The target was an HTH hxlR-type domain-containing protein from Eubacteriales.

Target sequence: MADIKIKKDHCPLILTHSLIGGKWKLKILWHILQGDNRFSELKKEIPGISEKVLYSNLKELEDARLLYREVIKEKKPSVIRYRLSEEGVEVRALIDAAHRFANRYAKKHIHTKK

Starting nanobody, numbered sequentially along the chain: QVQLVESGGGLVQAGGSLRLSCAASGATSLILATTWFRQAPGKEREFVAAVRLYNGKTTYLPSVKGRFTISRDNAKNTVYLQMSSLKPEDTAVYYCGGSRIAAPGRPSDIDYWGQGTQVTVSS

A model of the two together, with the target as the first chain:
Amino acid sequence: MADIKIKKDHCPLILTHSLIGGKWKLKILWHILQGDNRFSELKKEIPGISEKVLYSNLKELEDARLLYREVIKEKKPSVIRYRLSEEGVEVRALIDAAHRFANRYAKKHIHTKK
Amino acid sequence: QVQLVESGGGLVQAGGSLRLSCAASGATSLILATTWFRQAPGKEREFVAAVRLYNGKTTYLPSVKGRFTISRDNAKNTVYLQMSSLKPEDTAVYYCGGSRIAAPGRPSDIDYWGQGTQVTVSS
């Protein structure tokens, strides 16, 4: 199991993109890091995402072992939330770097918001 | 790999003050929030206070709000609980907890527990 992470390409950047790339995954992870860790909260806080797209992206993040579904209070109406794995929390460093890069780029070339 | 060590507990008279410390070591970047819980004999662990890593936001158990202050020293990887106006009902073992959840409030939200430090408030 551990050695199957070394694929024929062996490029860490391609692996990273396969795990967290696309339009939505970093936004989802960023909101979970902020405390929005239920499906309804994520749907509300991420503009433009459909339920179908949110569900499929959460499933892909779970399959990548960056987060998992957790059932809370099974005796009462179930509360389901998404909890970051240790690997999932480590993505915070990438998000922080992306924010710094994008903010510097925008200040120099676009002169827009934070 | 994340270790939390509490210190600063002890015996104090009602109305007195104590400062608890929670020193974190190891993979401390995994901690999104640090909490204090307490457990009195025969009772379940009770949330006391939390501070979020991301924005420094603090939350408190209503019965301690205004008397207790949670704070963080990033340079020392240490979180403090300053307890003032202590009452006998504050007597408990105080536990530091680290969470991969940004806003923890229940014991099940905690991923890393310290060993606990005893606080005893005499009348």
């Amino acid at each position: 199991m551990a050695d199957i992470k070394i694929k024929k390409d062996h490029c860490p950047l391609i692996l990273t993109h396969s795990l967290i790339g696309g339009k939505w995954k970093l936004k989802i992870l960023w909101h979970i890091l902020q405390g929005d860790n239920r499906f309804s909260e994520l749907k509300k806080e991420i503009p433009g995402i459909s339920e179908k797209v949110l569900y499929s992206n959460l499933k892909e993040l779970e399959d990548a072992r960056l987060l998992y579904r957790e059932v809370i209070k099974e005796k009462k109406p179930s509360v389901i939330r998404y909890r970051l794995s240790e690997e999932g929390v480590e993505v915070r460093a990438l998000i922080d770097a992306a924010h710094r890069f994008a903010n510097r780029y925008a200040k120099k070339h676009i002169h827009t918001k934070k | 790999q994340v270790q939390l060590v509490e210190s600063g507990g002890g015996l104090v008279q009602a109305g007195g003050s104590l400062r608890l410390s929670c020193a974190a070591s190891g993979a401390t970047s995994l901690i999104l929030a640090t909490t204090w819980f307490r457990q009195a004999p025969g009772k379940e662990r009770e949330f006391v206070a939390a501070v979020r890593l991301y924005n420094g936001k603090t939350t408190y158990l209503p019965s301690v709000k205004g008397r207790f202050t949670i704070s963080r020293d990033n340079a020392k990887n240490t979180v403090y609980l300053q307890m003032s106006s202590l009452k006998p009902e504050d007597t408990a073992v105080y536990y530091c907890g680290g969470s991969r959840i940004a806003a923890p409030g229940r014991p099940s939200d905690i991923d890393y527990w310290g060993q606990g430090t005893q606080v005893t408030v005499s009348s």

Every structure described here, and every gain, loss or tie, was computed rather than measured.

The first step combined L30V in CDR1 with I110V in CDR3, and the binder was predicted to hold the target far more loosely. Its Leu30 had rested against the target's Glu86 and Val89, while Ile110 only grazed Arg83. The variant had no reliable pose, so the contacts could not explain why two conservative mutations cost so much.

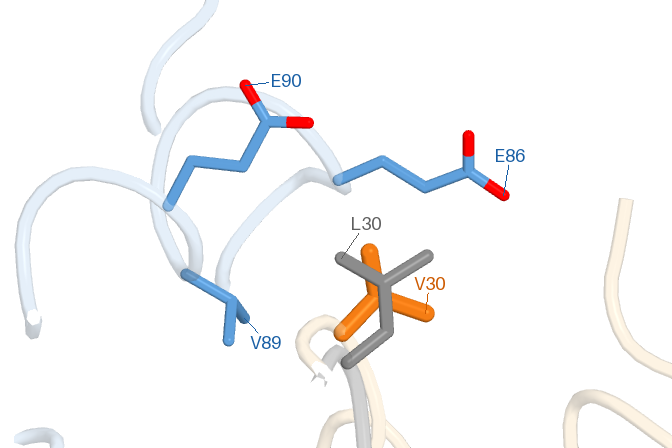
L30V beside the target's Glu86, Val89 and Glu90, with the old side chain gray, the new one orange and target residues blue. Each close-up shows one of several predicted models, with close polar atoms joined by dashes; the text goes by what most predictions agree on, which may be fewer bonds.

Relative to the best design so far, R100F with I101V made a much poorer predicted binder. In CDR3, Arg100 had formed a salt bridge with the target's Glu86 and hydrogen bonds to Tyr68 and the Leu84 backbone, while Ile101 lay against Arg81 and Arg83. No dependable pose emerged. A phenylalanine side chain can make none of those polar bonds, which made R100F the likelier cause.

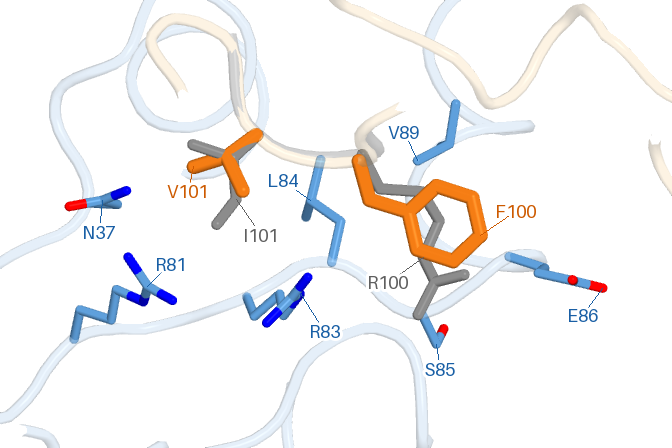
R100F and I101V, overlaid on the earlier pose, near the target's Arg81, Arg83, Leu84 and Glu86.

The model said that L30H greatly weakened the interface. The packing of Leu30 on the target's Glu86 and Val89 gave way to an uncertain pose. Since this mutation came alone, it suggested that a polar ring was a poor substitute for an aliphatic side chain here.

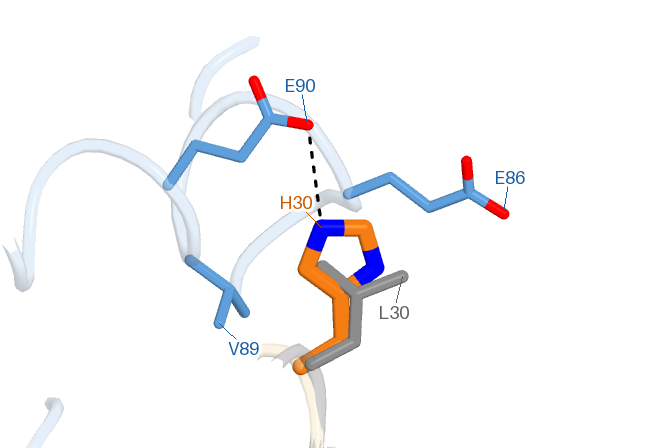
L30H with the target's Glu86, Val89 and Glu90.

In predicted binding, the S29Y variant was about unchanged. Ser29 in CDR1 had only brushed the target's Val89 and Arg92. Tyrosine lay against Glu90 and hydrogen-bonded to it, and its backbone bonded to Arg92. Extra contacts did not amount to a better design, and serine stayed.

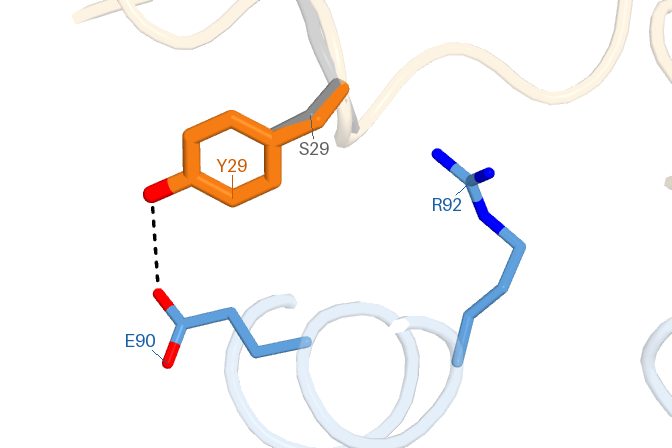
S29Y with the target's Glu90 and Arg92.

R106A with Y112I, both in CDR3, was expected to render the binder far less potent. Arg106 had sat near the like charge of the target's Arg81, and Tyr112 had hydrogen-bonded to Glu86. The variant could not be placed with confidence. Losing the tyrosine hydroxyl may have outweighed any relief from repulsion, but the two effects were not separated.

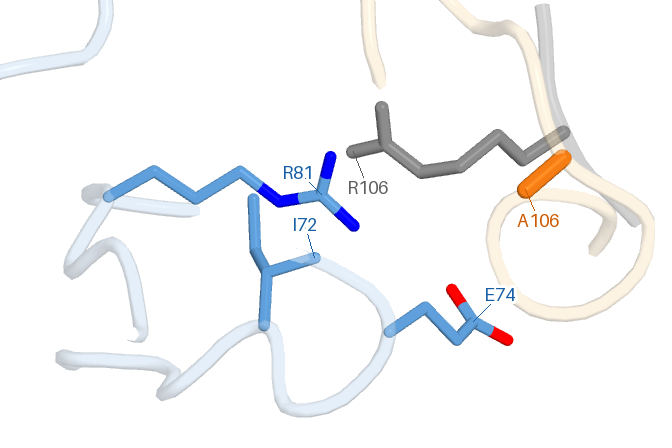
R106A with the target's Ile72, Glu74 and Arg81.

With L32D and Y112R, the binder was modelled as gripping the target much more loosely. Leu32 in CDR1 had nestled against the target's Leu33 and Val89, and Tyr112 had bonded to Glu86. No trustworthy pose remained. Burying a carboxylate against hydrophobic side chains is costly, although the loss of Tyr112 could also have contributed.

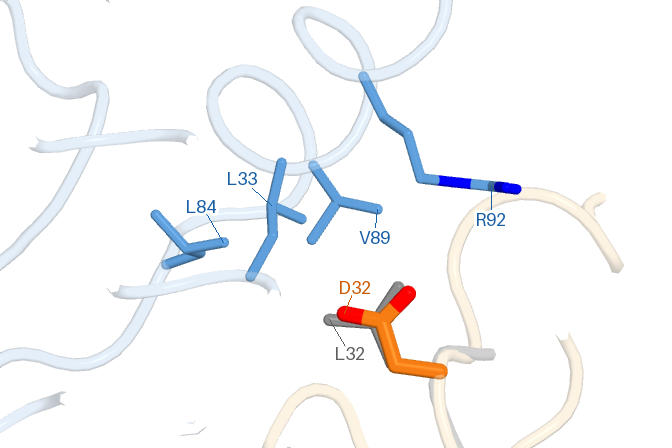
L32D, overlaid on the earlier pose, among the target's Leu33, Leu84, Val89 and Arg92.

Compared with the best design so far, L30V with R52N made a better predicted binder, and both mutations were kept. Val30 packed against the target's Glu86 and Glu90 instead of Glu86 and Val89. In CDR2, Arg52 had hydrogen-bonded to the backbone of the target's Gln34, whereas Asn52 bonded to that of Leu33. The binder's Ser29 also gained packing and a hydrogen bond with Glu90, and its Tyr54 reached Trp30. The shorter side chains may have let both loops settle more snugly, though neither mutation could be credited alone.

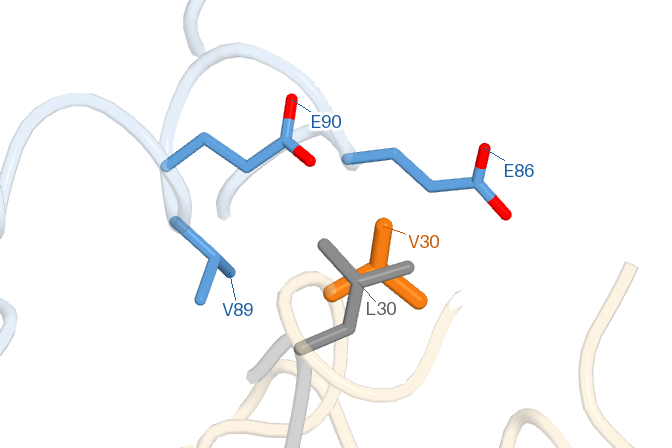
L30V against the target's Glu86, Val89 and Glu90.

According to the model, I101V with I110V strengthened the interface, and this pair was also carried forward. Val101 lay against the target's Arg81 and Arg83 just as isoleucine had, and position 110 made no lasting contact before or after, so the contacts did not explain the gain. The design now held both mutations from the first step, a lesson in how much an outcome can depend on the surrounding sequence.

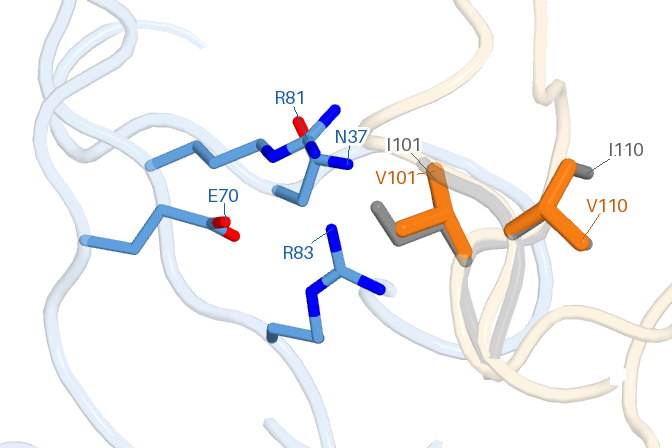
I101V and I110V with the target's Asn37, Glu70, Arg81 and Arg83.

As for binding, the S29F variant was predicted to be impaired. Phenylalanine kept the packing on the target's Glu90 and the backbone bond to Arg92, but lost serine's hydrogen bond to Glu90, and the binder's Val30 slipped off that glutamate too. Since tyrosine had been tolerated earlier, the missing hydroxyl seemed more important than the ring's size.

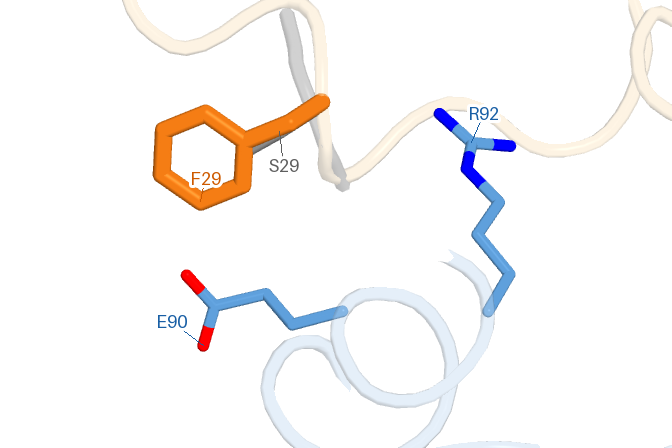
S29F with the target's Glu90 and Arg92.

S29E was expected to leave the binder less potent than the best design so far. The packing and the backbone bond to the target's Arg92 survived, but a negative charge now faced Glu90 where a hydrogen-bond donor had been. Repulsion between the two carboxylates was the probable cause.

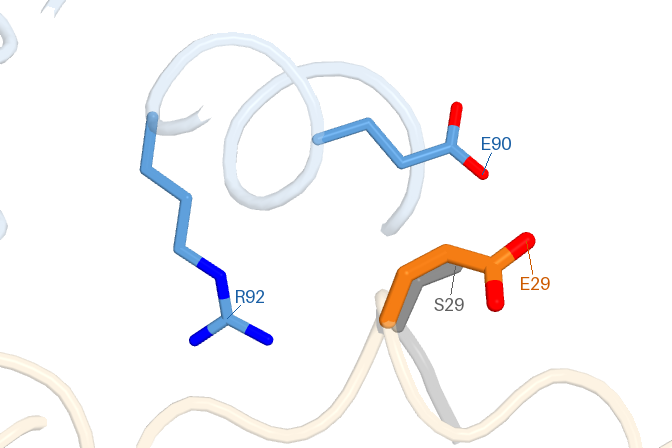
S29E with the target's Glu90 and Arg92.

Carrying T28Y and V30N, both in CDR1, the binder had a much looser predicted hold. Position 28 only skimmed the target's Arg92 with either side chain. Asn30 gave up valine's packing on Glu86 and Glu90, the binder's Ser29 lost its hold on Glu90, and Arg100 lost its bond to Tyr68. New CDR3 contacts with the target's Ile72 and Arg83 did not compensate. The pattern pointed toward the polar residue at position 30, without isolating it.

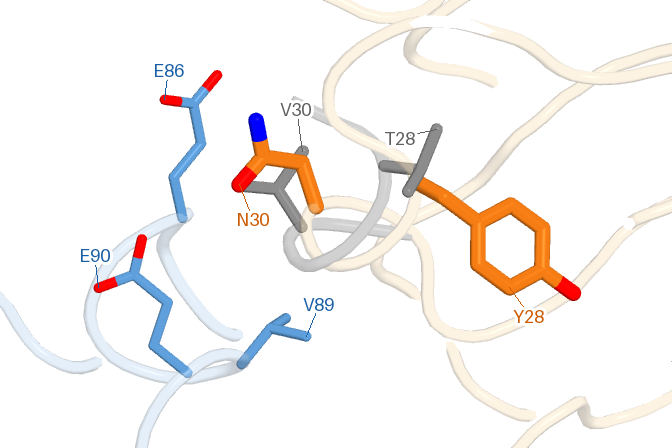
V30N and T28Y, shown with the target's Glu86, Val89 and Glu90.

Against the best design so far, N52Q with S108E gave a far poorer computed binder. Asn52 had bonded to the backbone of the target's Leu33, while Ser108 in CDR3 had bonded to Glu74 and, through its backbone, to Arg83. The new pose was unreliable. Glutamate may have repelled Glu74, and the longer glutamine may have been misaligned for the bond to Leu33.

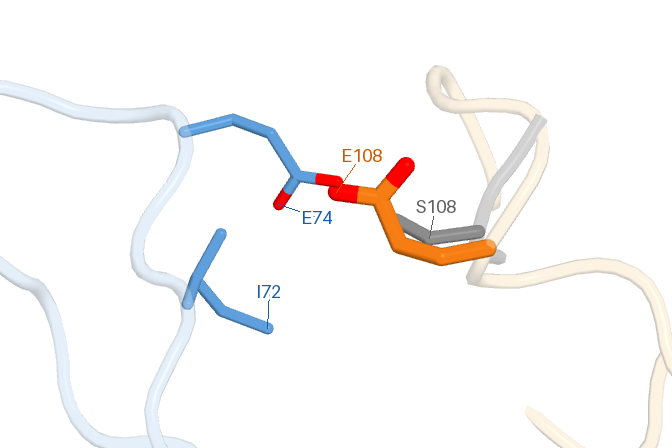
S108E, overlaid on the earlier pose, near the target's Ile72 and Glu74.

The model indicated that L32A with V101Y severely weakened the interface, and it settled on no clear pose. Alanine probably fell short of the target's Leu33 and Val89, where the binder's Leu32 had packed. Tyrosine also added considerable bulk where Val101 had met Arg81 and Arg83, so either mutation could have been responsible.

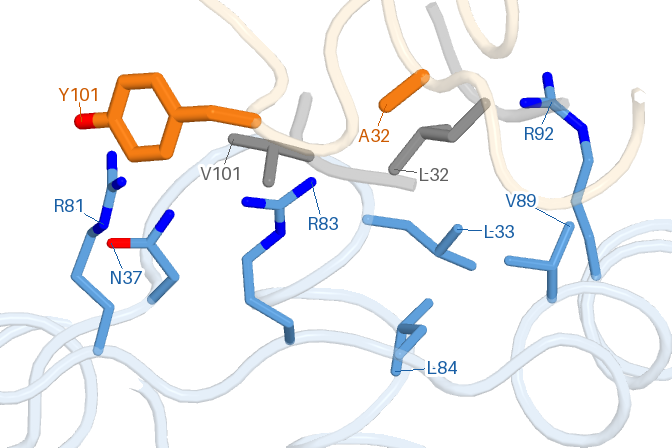
V101Y and L32A with the target's Leu33, Arg81, Arg83 and Val89.

Predicted binding was improved in the R106Q variant, which became the best design so far. Arg106 had by then been lying against the target's Glu74 and Lys75. Glutamine lay against Ile72 and Glu74, and the binder's Ser108 gained a backbone hydrogen bond to Glu74. A neutral side chain plausibly suited this loop better because of the positive Lys75 and Arg81 nearby.

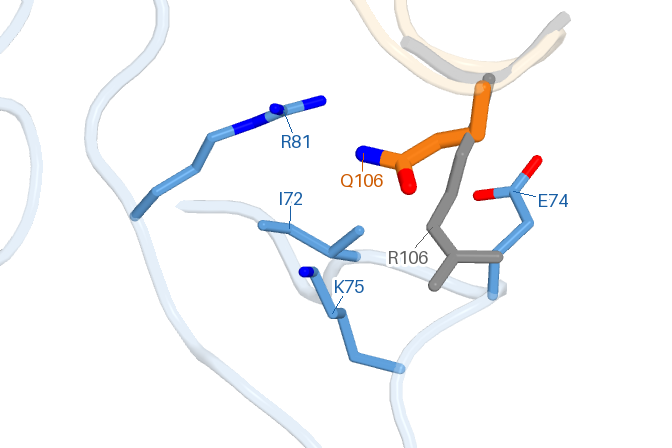
R106Q with the target's Ile72, Glu74, Lys75 and Arg81.

D109N in CDR3 was predicted to make the binder far less potent. Asp109 had formed a salt bridge with the target's Arg81, which asparagine reduced to a neutral hydrogen bond while keeping the backbone bond to Arg83. The binder's Gln106 also left Ile72, and Ser108 lost its backbone bonds to Glu74 and Arg83. Because the two side chains are nearly the same shape, the charge itself appeared to anchor this stretch of the loop.

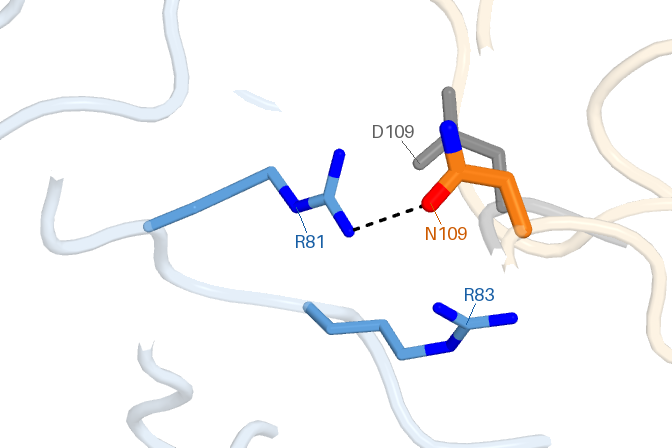
D109N with the target's Arg81 and Arg83.

With V30H and V101Y, the binder was computed to bind much more loosely. His30 kept contact with the target's Glu86 but not Glu90, and the binder's Ser29 and Ile31 lost their bonds to Glu90 and Arg92, respectively. Tyr101 stayed on Arg81 and Arg83 and added a hydrogen bond to Glu70. The losses clustered in CDR1, consistent with histidine's earlier result, though Tyr101 may have shared the blame.

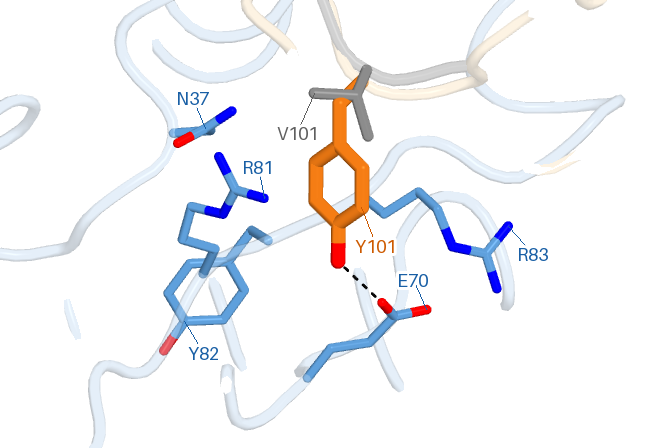
V101Y with the target's Glu70, Arg81 and Arg83.

Relative to the best design so far, I31T in CDR1 with N55Y in CDR2 made a poorer predicted binder. Thr31 lost the backbone bond that Ile31 had made to the target's Arg92. Tyr55 traded asparagine's hydrogen bond to Gln34 for packing against Trp30, Gln34 and Arg92. The binder's Ser29 and Asn52 also lost bonds, to Arg92 and Leu33 respectively, so the added packing apparently did not repay the disturbed hydrogen bonds.

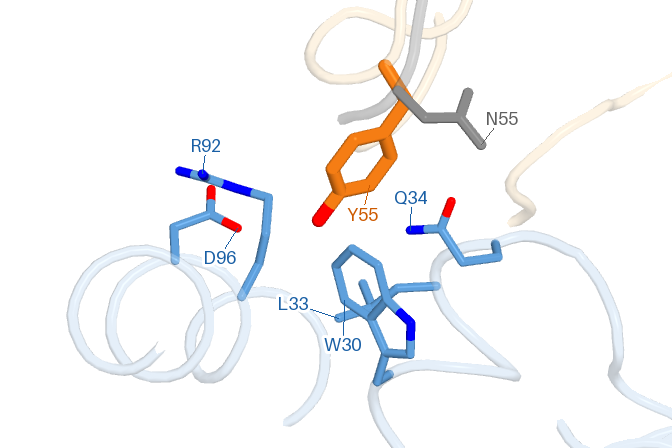
N55Y among the target's Trp30, Leu33, Gln34, Arg92 and Asp96.

The model said that V30Y with Y112H weakened the interface. Tyr30 still packed on the target's Glu86 and Glu90, but His112 made no steady contact where tyrosine had bonded to Glu86, perhaps because it was too short. The binder's Ser29 and Val101 also lost packing, on Glu90 and Arg81 respectively. Either mutation may have contributed.

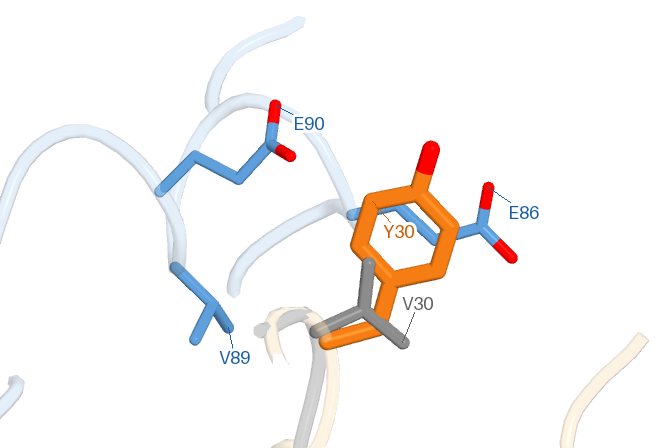
V30Y with the target's Glu86, Val89 and Glu90.

In predicted binding, the variant with L32Y and P107N was severely impaired. Leu32 had fitted against the target's Leu33 and Val89, while Pro107 in CDR3 only brushed Glu74. No convincing pose was found. Tyrosine may have crowded the hydrophobic patch, or removing proline may have loosened the loop.

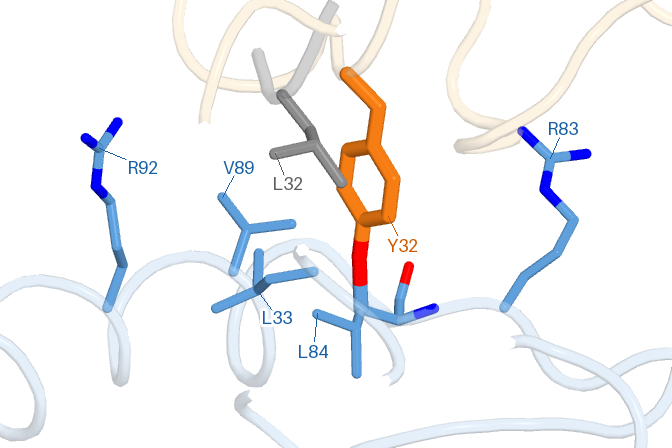
L32Y among the target's Leu33, Leu84, Val89 and Arg92.

The best design overall carried L30V, R52N, I101V, R106Q and I110V. It was predicted to bind far better than the starting nanobody, with a confidently modelled interface.

Final sequence: QVQLVESGGGLVQAGGSLRLSCAASGATSVILATTWFRQAPGKEREFVAAVNLYNGKTTYLPSVKGRFTISRDNAKNTVYLQMSSLKPEDTAVYYCGGSRVAAPGQPSDVDYWGQGTQVTVSS

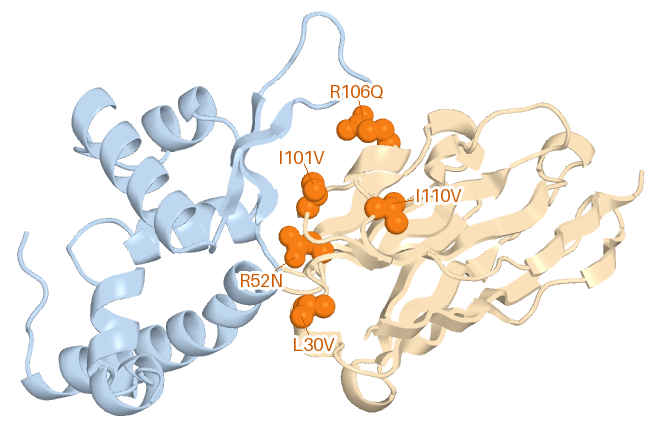
The whole final complex, with the target pale blue, the binder pale orange and the side chains that differ from the start as orange spheres.

Taken together, the predictions favored a CDR1 with a hydroxyl at position 29 for the target's Glu90, a compact aliphatic residue at 30, and leucine at 32 against Leu33 and Val89. In CDR2, the favored design had asparagines at 52 and 55, bonding to the target's Leu33 backbone and Gln34, and Tyr54 lying against Trp30 and bonding to Asp96, although Tyr54 was never varied.

In CDR3, the clearest predicted preferences were a negative charge at 109 for the target's Arg81 and neutral glutamine over arginine at 106. The favored loop also had Arg100 bonding to the target's Tyr68 and Leu84 backbone, valine at 101 against Arg81 and Arg83, Ser108 bonding to Glu74, Asp111 paired with Arg83, and Tyr112 bonding to Glu86.

The predictions argued against phenylalanine or glutamate at binder position 29, histidine at 30, and neutralizing Asp109. With less certainty, because those mutations came in pairs, they also disfavored replacing Leu32, Arg100 or Tyr112, or placing a large ring at 101 or an acid at 108.